Mutating a nanobody against AnfU

The nanobody covered a surface formed by two helical stretches and their neighboring loops on AnfU, a NifU C-terminal domain-containing protein from the Azotobacter group. This surface mixed nonpolar side chains with charged groups and exposed backbone. All structures and outcomes described here were computed, and none was checked by experiment.

Target sequence: MNTQPDLERSAAKPLTEEQRSSIITETIERLRPGLQADGGDMEIVSIDGYKVRLRLKGMCAGCTASGETLGGIRRQLMLALGENEPILVLPELPPL

Starting nanobody: EVQLVESGGGLVQAGGSLRLSCVASGISIKGRRMAWYRQPPGNERDWVATIVLSLIDYADSVKGRFTVSRDNAKNTLYLQMNSLEPEDTATYYCWDSLNLIWGQGTLVTVSS

In silico complex, binder last:
Amino acid sequence: MNTQPDLERSAAKPLTEEQRSSIITETIERLRPGLQADGGDMEIVSIDGYKVRLRLKGMCAGCTASGETLGGIRRQLMLALGENEPILVLPELPPL
Amino acid sequence: EVQLVESGGGLVQAGGSLRLSCVASGISIKGRRMAWYRQPPGNERDWVATIVLSLIDYADSVKGRFTVSRDNAKNTLYLQMNSLEPEDTATYYCWDSLNLIWGQGTLVTVSS
């Protein structure tokens, strides 16, 4: 008698690195218009595993508001990537 | 309180078409990674397709025949199945990656 195993709640097909990078890039691009309307912008500096480094520009750069902006961006990435895809959003330090 | 309800299954002849719906409640599907799976009788659940933002990916066995889409206003995910074959017979499930929940499934039977 064969008992068919059920899928675990987290047993969905994993994202490939290319798919993950594409989702991160598209999410960032969809968020840029909101920043631009407030006189800011952002760009991806790097995607390295679960870490995404962003450079915030213009009115969004440097100050207490940057942390809230990065937190909001991380939340949107979590919605697109899903529960079992770790993500960390880091600011890129300005050049010396 | 988060629920996914699949519908649109039924009996169809080989070569026919069917559109499945997955209505979500308690969550918004906008911008969220979602997927279709199917479980053939007596077999394990197989991945069919994934959709997130502009990314849509399909299992090789359904590429060119199945199309995933969503209607954010209706909070509904769709699976358009064309050129159906008896091997497509299965219970089809909708899945949400953030809450890790499944729908109850909708049965598709393809007769030869």
């Amino acid at each position: 008698m064969n008992t068919q195993p059920d899928l675990e709640r987290s047993a969905a097909k994993p994202l490939t690195e290319e798919q993950r990078s594409s989702i991160i890039t598209e999410t960032i691009e969809r968020l840029r218009p909101g920043l631009q309307a407030d006189g800011g912008d952002m760009e991806i500096v790097s995607i390295d595993g679960y870490k995404v480094r962003l450079r915030l520009k213009g009115m969004c750069a440097g100050c207490t508001a940057s942390g809230e902006t990065l937190g909001g961006i991380r939340r949107q990435l979590m919605l697109a990537l899903g529960e079992n895809e770790p993500i960390l959003v880091l600011p890129e330090l300005p050049p010396l | 309180e988060v629920q996914l309800v699949e519908s649109g299954g039924g009996l169809v002849q080989a070569g026919g078409s069917l559109r499945l719906s997955c209505v979500a409640s308690g969550i918004s599907i906008k911008g969220r990674r979602m997927a279709w799976y199917r479980q053939p009788p007596g077999n394990e659940r197989d991945w069919v397709a994934t959709i997130v933002l502009s990314l849509i990916d399909y299992a090789d066995s359904v590429k060119g025949r199945f199309t995933v889409s969503r209607d954010n206003a209706k909070n509904t995910l769709y699976l358009q199945m064309n050129s159906l074959e008896p091997e497509d017979t299965a219970t089809y499930y909708c899945w949400d990656s953030l809450n890790l929940i499944w729908g109850q499934g909708t049965l598709v039977t393809v007769s030869s």

Numbering runs sequentially along each chain and follows no antibody scheme. In the starting model, the binder's CDR2 loop lay against the target helix bearing Ile23 and Glu26, while CDR1 and CDR3 met the target around Leu81 to Glu83. Every mutation was in the binder, and each candidate was built from and compared with the best design so far, called the reference.

The first candidate changed serine 54 to isoleucine in CDR2. The serine had hydrogen bonded to target Glu26 through both its backbone and its side chain. The candidate greatly underperformed the reference in silico. No reliable binding pose emerged, plausibly because isoleucine put a bulky nonpolar group where a hydroxyl had met a carboxylate.

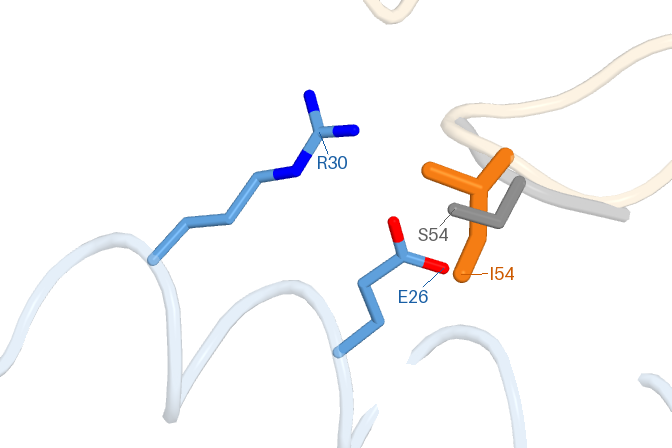
Serine 54 to isoleucine, overlaid on the reference pose, with the old side chain gray, the new one orange, and target Glu26 and Arg30 blue. These views use one predicted model apiece and draw its polar contacts as dashes; a bond that most other predictions lack is treated as absent in the text.

In CDR1, arginine 33 to valine replaced a residue that rested against target Leu15 and hydrogen bonded to the backbone of target Leu81. This candidate was far inferior by the score and could not be placed with confidence. Valine probably lacked the necessary reach, and its side chain cannot donate a hydrogen bond.

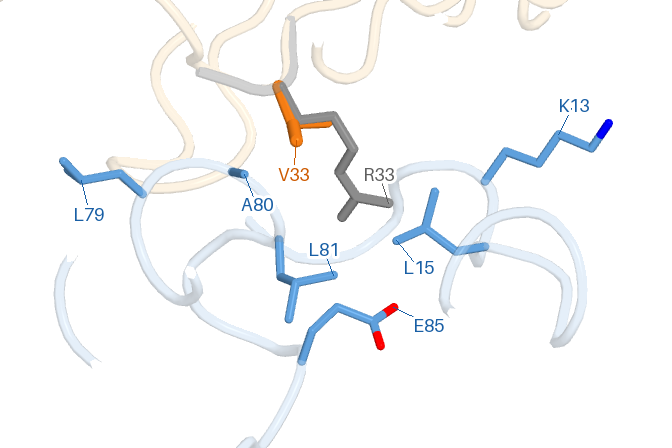
Arginine 33 to valine on the reference pose, with target Lys13, Leu15 and Leu81.

Leucine 53 to aspartate altered a CDR2 side chain lying across target Ile23, Glu26, Thr27 and Arg30. It underperformed by a wide margin in silico, and its position on the target was uncertain. Aspartate likely gave up nonpolar packing while bringing a negative charge close to target Glu26.

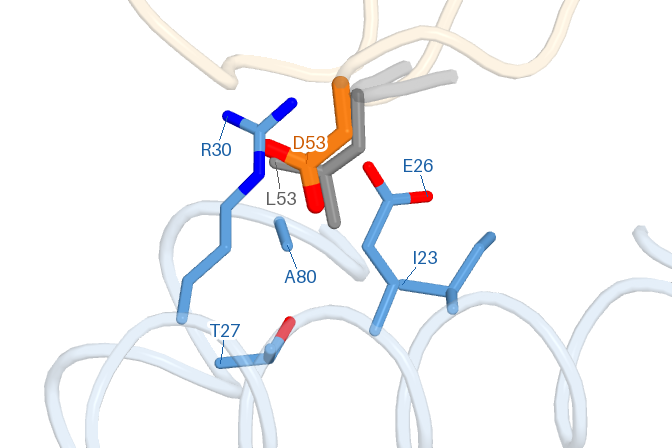
Leucine 53 to aspartate on the reference pose, with target Ile23, Glu26, Thr27 and Arg30.

The next mutation was leucine 98 to phenylalanine in CDR3, where the leucine had touched target Gly82. The candidate outperformed the starting design in silico and became the reference. Phe98 packed against target Met78 and Leu79, suggesting that the broad ring reached a nonpolar patch that leucine covered poorly. Binder Arg33 also gained hydrogen bonds to the backbone of target Lys13 and Leu79 and contact with target Leu81, although binder Trp95 left target Ala12.

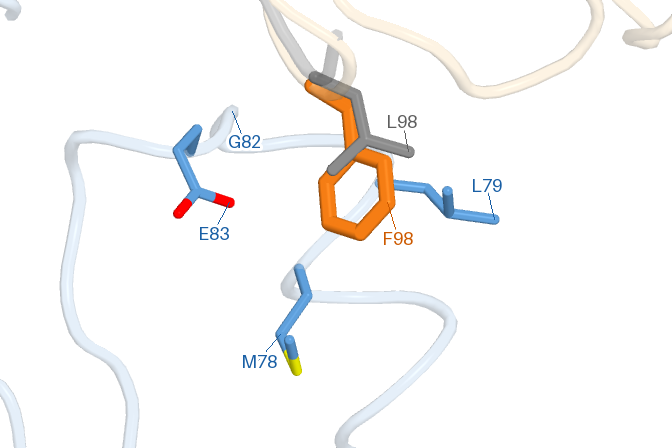
Leucine 98 to phenylalanine, with target Met78, Leu79 and Gly82.

Phenylalanine 98 to lysine then exchanged the ring on target Met78 and Leu79 for a flexible, charged chain. By the score, the result was far inferior. It had no dependable pose, consistent with a nonpolar patch being a poor home for a charge.

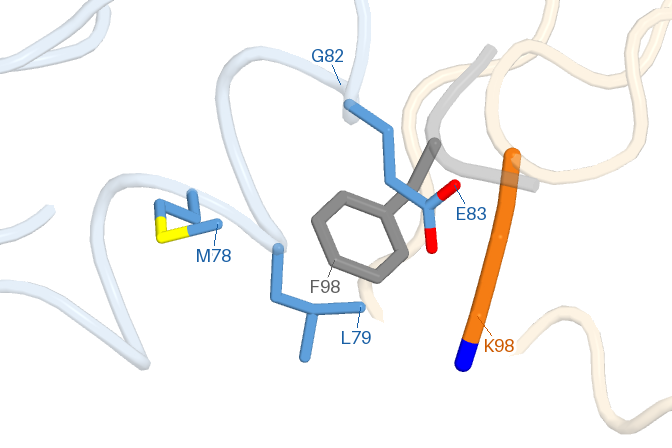
Phenylalanine 98 to lysine, with target Met78 and Leu79.

Leucine 53 to threonine revisited a side chain that now contacted target Glu26, Thr27 and Arg30. This candidate underperformed heavily in silico. Thr53 hydrogen bonded to target Glu26 but lost the leucine's packing, and binder Leu100 and Trp102 parted from target Glu8 and Leu7, respectively. The new polar bond apparently did not make up for the lost cover over the helix.

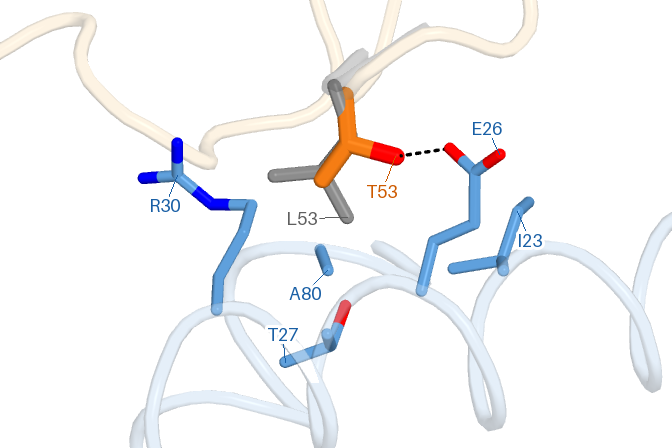
Leucine 53 to threonine, with target Glu26, Thr27 and Arg30.

Leucine 53 to arginine was paired with serine 54 to valine, changing both the residue packed on that helix and the one bonded to target Glu26. The pair was far inferior by the score and yielded no trustworthy complex. Arginine may have been repelled by target Arg30, and valine lacks a hydroxyl, but their effects could not be separated.

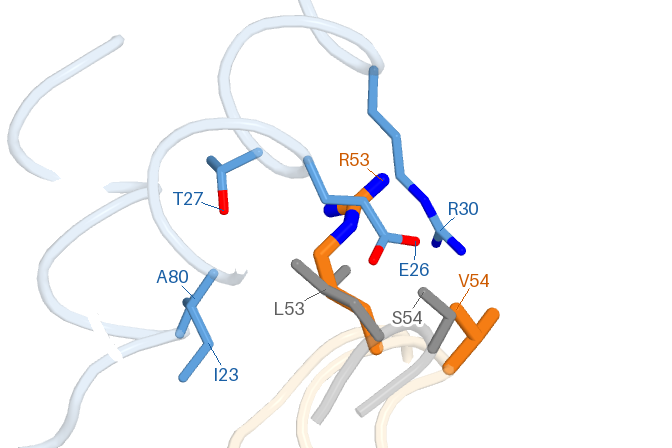
Leucine 53 to arginine and serine 54 to valine on the reference pose, with target Glu26 and Arg30.

Serine 97 to aspartate concerned a CDR3 residue whose backbone hydrogen bonded to that of target Glu83. The candidate roughly matched the reference in silico and was not retained. The bond survived, which may explain the tolerance, since it did not involve the side chain. Elsewhere, binder Glu44 gained a salt bridge to target Arg9, while binder Tyr37 lost its bond to target Lys13 and binder Leu100 its contact with target Glu8.

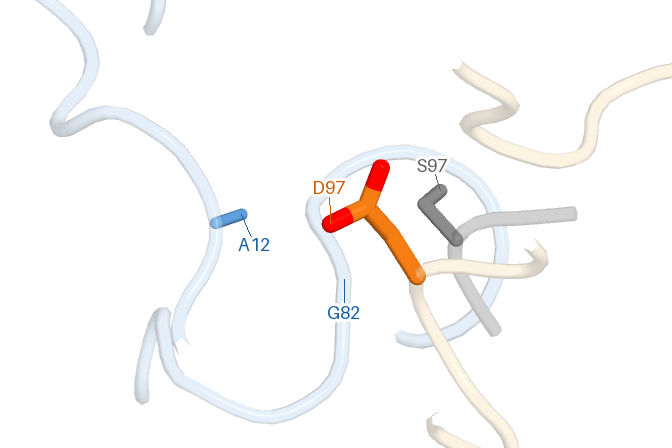
Serine 97 to aspartate, with target Ala12 and Gly82.

Arginine 32 to asparagine shortened a CDR1 side chain that leaned on target Leu79. It underperformed the reference in silico. Asn32 only grazed that leucine, binder Arg33 lost its bond to target Lys13 and its packing against target Leu81, and binder Leu55 shifted from target Gln19 to Ser22. The long stem of Arg32 may have supplied nonpolar contact while steadying its neighbor.

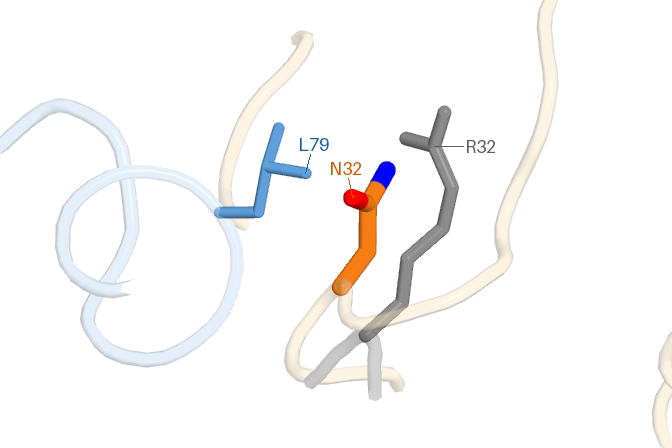
Arginine 32 to asparagine, with target Leu79.

Serine 97 to glycine came with phenylalanine 98 to valine, at the positions meeting the backbone of target Glu83 and the patch at target Met78 and Leu79. The combination proved far inferior by the score, with no convincing placement. Valine may have been too short for the patch, or glycine may have loosened the loop.

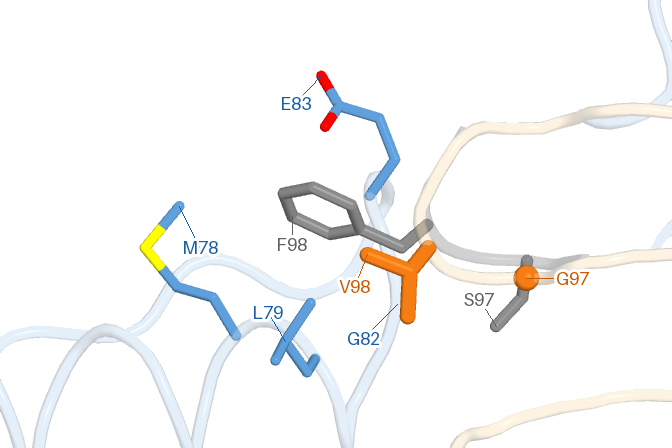
Serine 97 to glycine and phenylalanine 98 to valine on the reference pose, with target Met78, Leu79 and Glu83.

Serine 54 to glycine removed the side chain bonded to target Glu26. In silico this candidate underperformed severely, and its pose was unresolved. Because glycine and isoleucine both fared poorly, excess bulk alone could not explain the position's sensitivity. The missing hydroxyl was the likelier common cause.

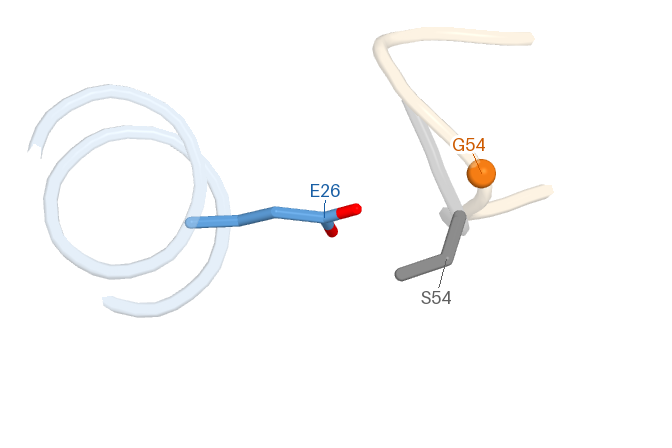
Serine 54 to glycine on the reference pose, with target Glu26.

Another candidate combined arginine 33 to tryptophan with serine 97 to histidine. The arginine had engaged target Lys13, Leu15, Leu79 and Leu81, and the serine target Glu83. The result was far inferior by the score and lacked a credible pose. The earlier valine result made loss of Arg33 a reasonable suspect, although histidine was not tested alone.

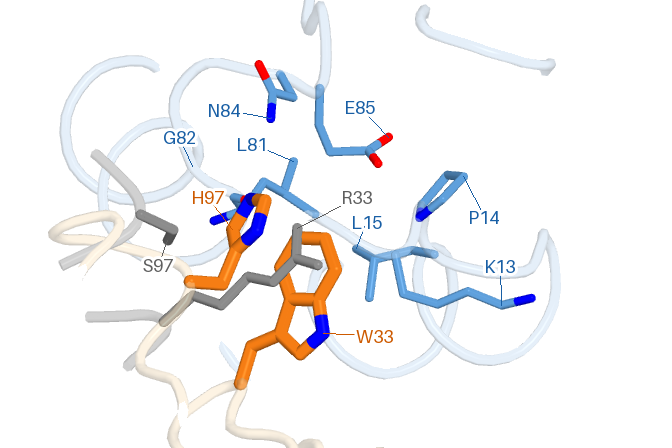
Arginine 33 to tryptophan and serine 97 to histidine, with target Lys13, Leu15, Leu81 and Gly82.

Glycine 31 to histidine in CDR1 accompanied serine 97 to asparagine. The old residues had made backbone hydrogen bonds with target Ala80 and Glu83, respectively. This candidate was superior by the score, and both mutations entered the reference. His31 lay against target Arg30 and hydrogen bonded to it, while Asn97 kept the backbone bond and added contact with target Gly82. These gains may have outweighed the loss of binder Leu53's contact with target Thr27 and binder Asp57's salt bridge to target Lys13, but neither mutation could be credited alone.

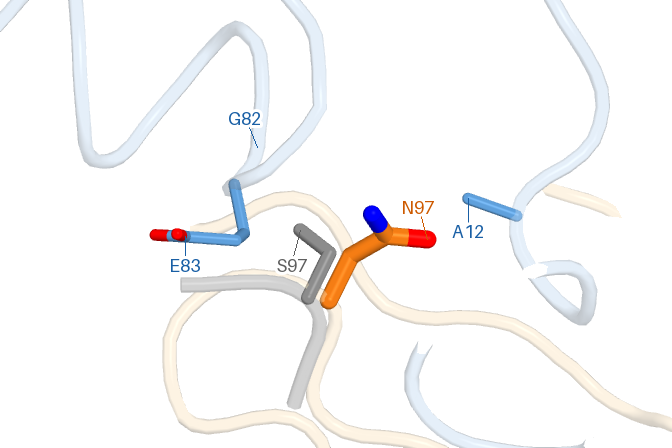
Serine 97 to asparagine, with target Ala12, Gly82 and Glu83.

Asparagine 97 to alanine next trimmed the residue that touched target Gly82 and bonded to target Glu83. It outperformed the reference in silico and was carried forward. Ala97 kept only the backbone bond, and binder Trp95 regained contact with target Ala12. A small nonpolar side chain may have let CDR3 settle more comfortably, though the contacts offered only a partial explanation.

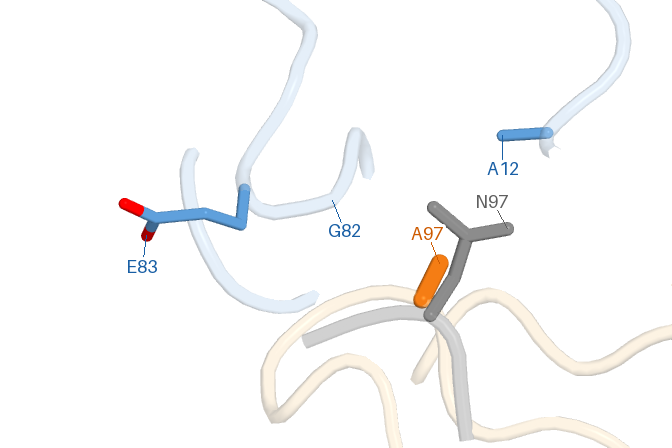
Asparagine 97 to alanine, with target Ala12, Gly82 and Glu83.

Histidine 31 to glycine and phenylalanine 98 to leucine restored two starting residues, replacing the rings on target Arg30 and on target Met78 and Leu79. The candidate greatly underperformed in silico. Gly31 scarcely reached target Ala80, and Leu98 contacted target Leu79 but not Met78. Binder Arg33 lost its backbone bond with target Leu79 and its packing against target Leu81, while binder Leu53 gained contact with target Ile23. Poorer cover of the nonpolar patch was a plausible cause, given the earlier single mutations at position 98.

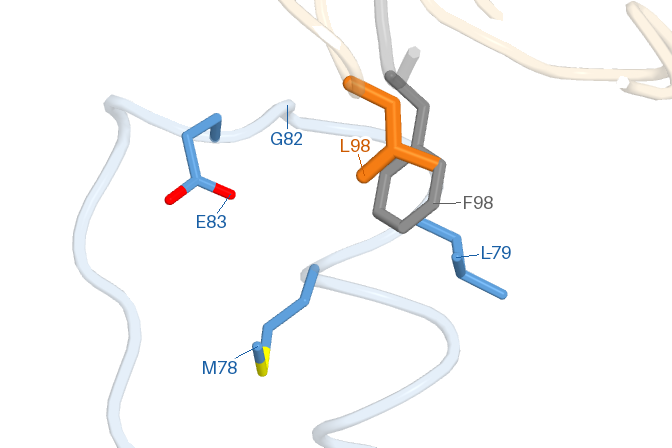
Phenylalanine 98 to leucine, with target Met78 and Leu79.

Histidine 31 to glycine was also combined with asparagine 99 to aspartate in CDR3. The histidine had engaged target Arg30, whereas the asparagine had no lasting target contact. By the score this candidate was comparable to the reference, which stayed in place. Gly31 recovered its backbone bond with target Ala80, Asp99 found no steady partner, and binder Arg33 lost its packing against target Leu81 and a salt bridge to target Glu85. His31 thus appeared dispensable, pointing to position 98 as the main source of the preceding decline.

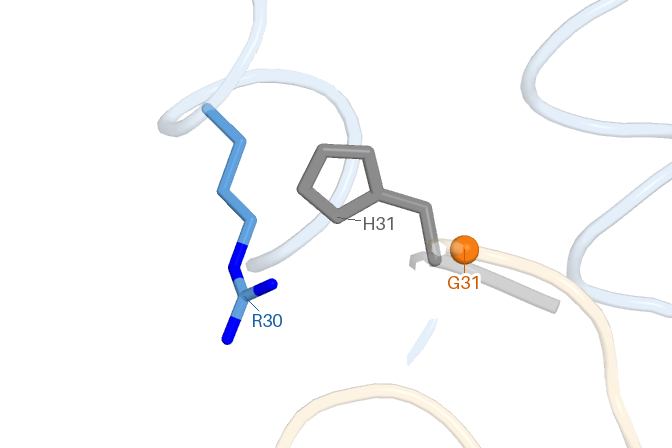
Histidine 31 to glycine, with target Arg30.

Arginine 33 to methionine replaced a residue that by now bonded to the backbone of target Lys13, Leu79 and Leu81, touched target Leu15 and Leu81, and formed a salt bridge with target Glu85. The candidate was far inferior by the score, and no pose could be trusted. Methionine is long and flexible but lacks the charged, hydrogen-donating tip, so length alone seemed insufficient.

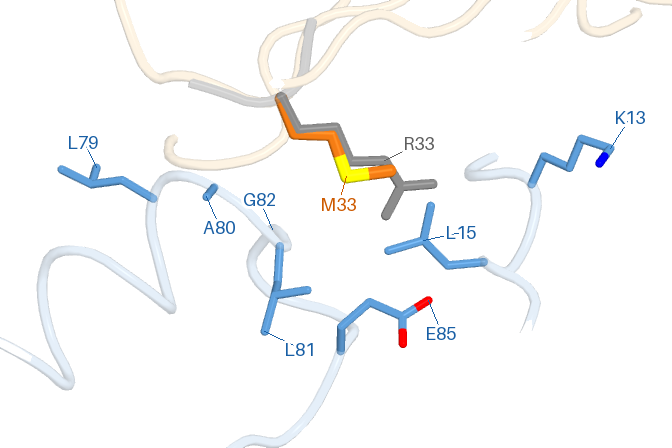
Arginine 33 to methionine on the reference pose, with target Lys13, Leu15, Leu81 and Glu85.

Lysine 30 to isoleucine changed a CDR1 residue with no persistent target contact. It performed about as well as the reference in silico and was not kept. Ile30 likewise found no stable partner, which probably explained the indifference, although binder Arg45 picked up contact with target Leu7.

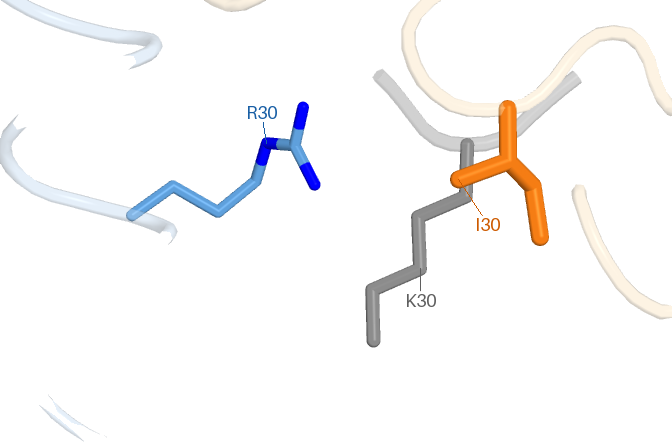
Lysine 30 to isoleucine in the binder, with target Arg30.

Arginine 33 to serine was joined with leucine 55 to phenylalanine in CDR2. The arginine had linked the target segments around Lys13 and Leu81, and the leucine had rested on target Gln19 and Ile23. This candidate underperformed by a large margin in silico and could not be positioned reliably. Losing the arginine's network could have accounted for that, leaving the effect of Phe55 unknown.

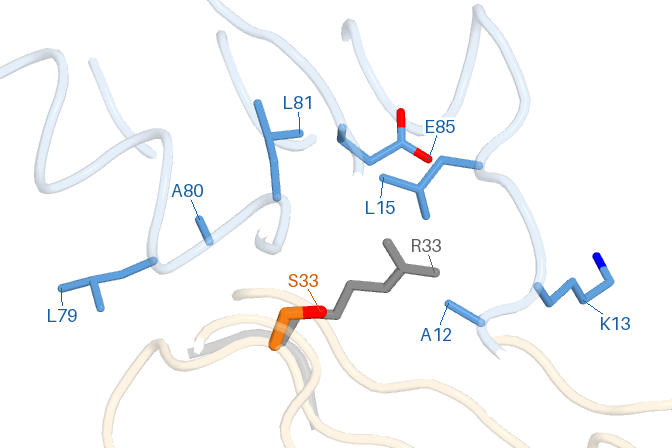
Arginine 33 to serine on the reference pose, with target Lys13, Leu15, Leu81 and Glu85.

The best design overall carried glycine 31 to histidine, serine 97 to alanine and leucine 98 to phenylalanine. It was far superior to the starting nanobody by the score, and its interface was predicted with moderate confidence.

Final nanobody: EVQLVESGGGLVQAGGSLRLSCVASGISIKHRRMAWYRQPPGNERDWVATIVLSLIDYADSVKGRFTVSRDNAKNTLYLQMNSLEPEDTATYYCWDAFNLIWGQGTLVTVSS

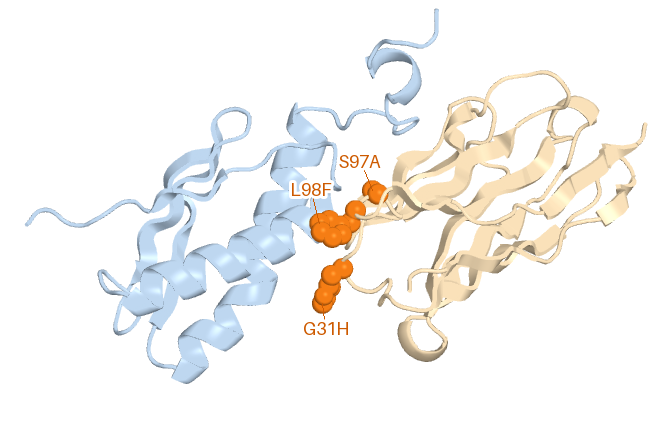
The final complex, with the target pale blue, the binder pale orange, and side chains that differ from the start as orange spheres.

Against this surface, the predictions favored a binder with arginine at position 33 to reach the target's backbone and Glu85, leucine at 53 to cover the helix, and serine at 54 to hydrogen bond with target Glu26. They favored phenylalanine at 98 over target Met78 and Leu79, with the long Arg32 also leaning on that leucine. At binder position 97, where the backbone made the bond to target Glu83, a small alanine did best. Binder His31 offered contact with target Arg30 but seemed optional, and binder positions 30 and 99 appeared tolerant of the mutations tried. The predictions argued against replacing Arg33, shortening Arg32, removing the hydroxyl at 54, putting polar or charged side chains at 53, or exchanging the ring at 98 for a smaller or charged group.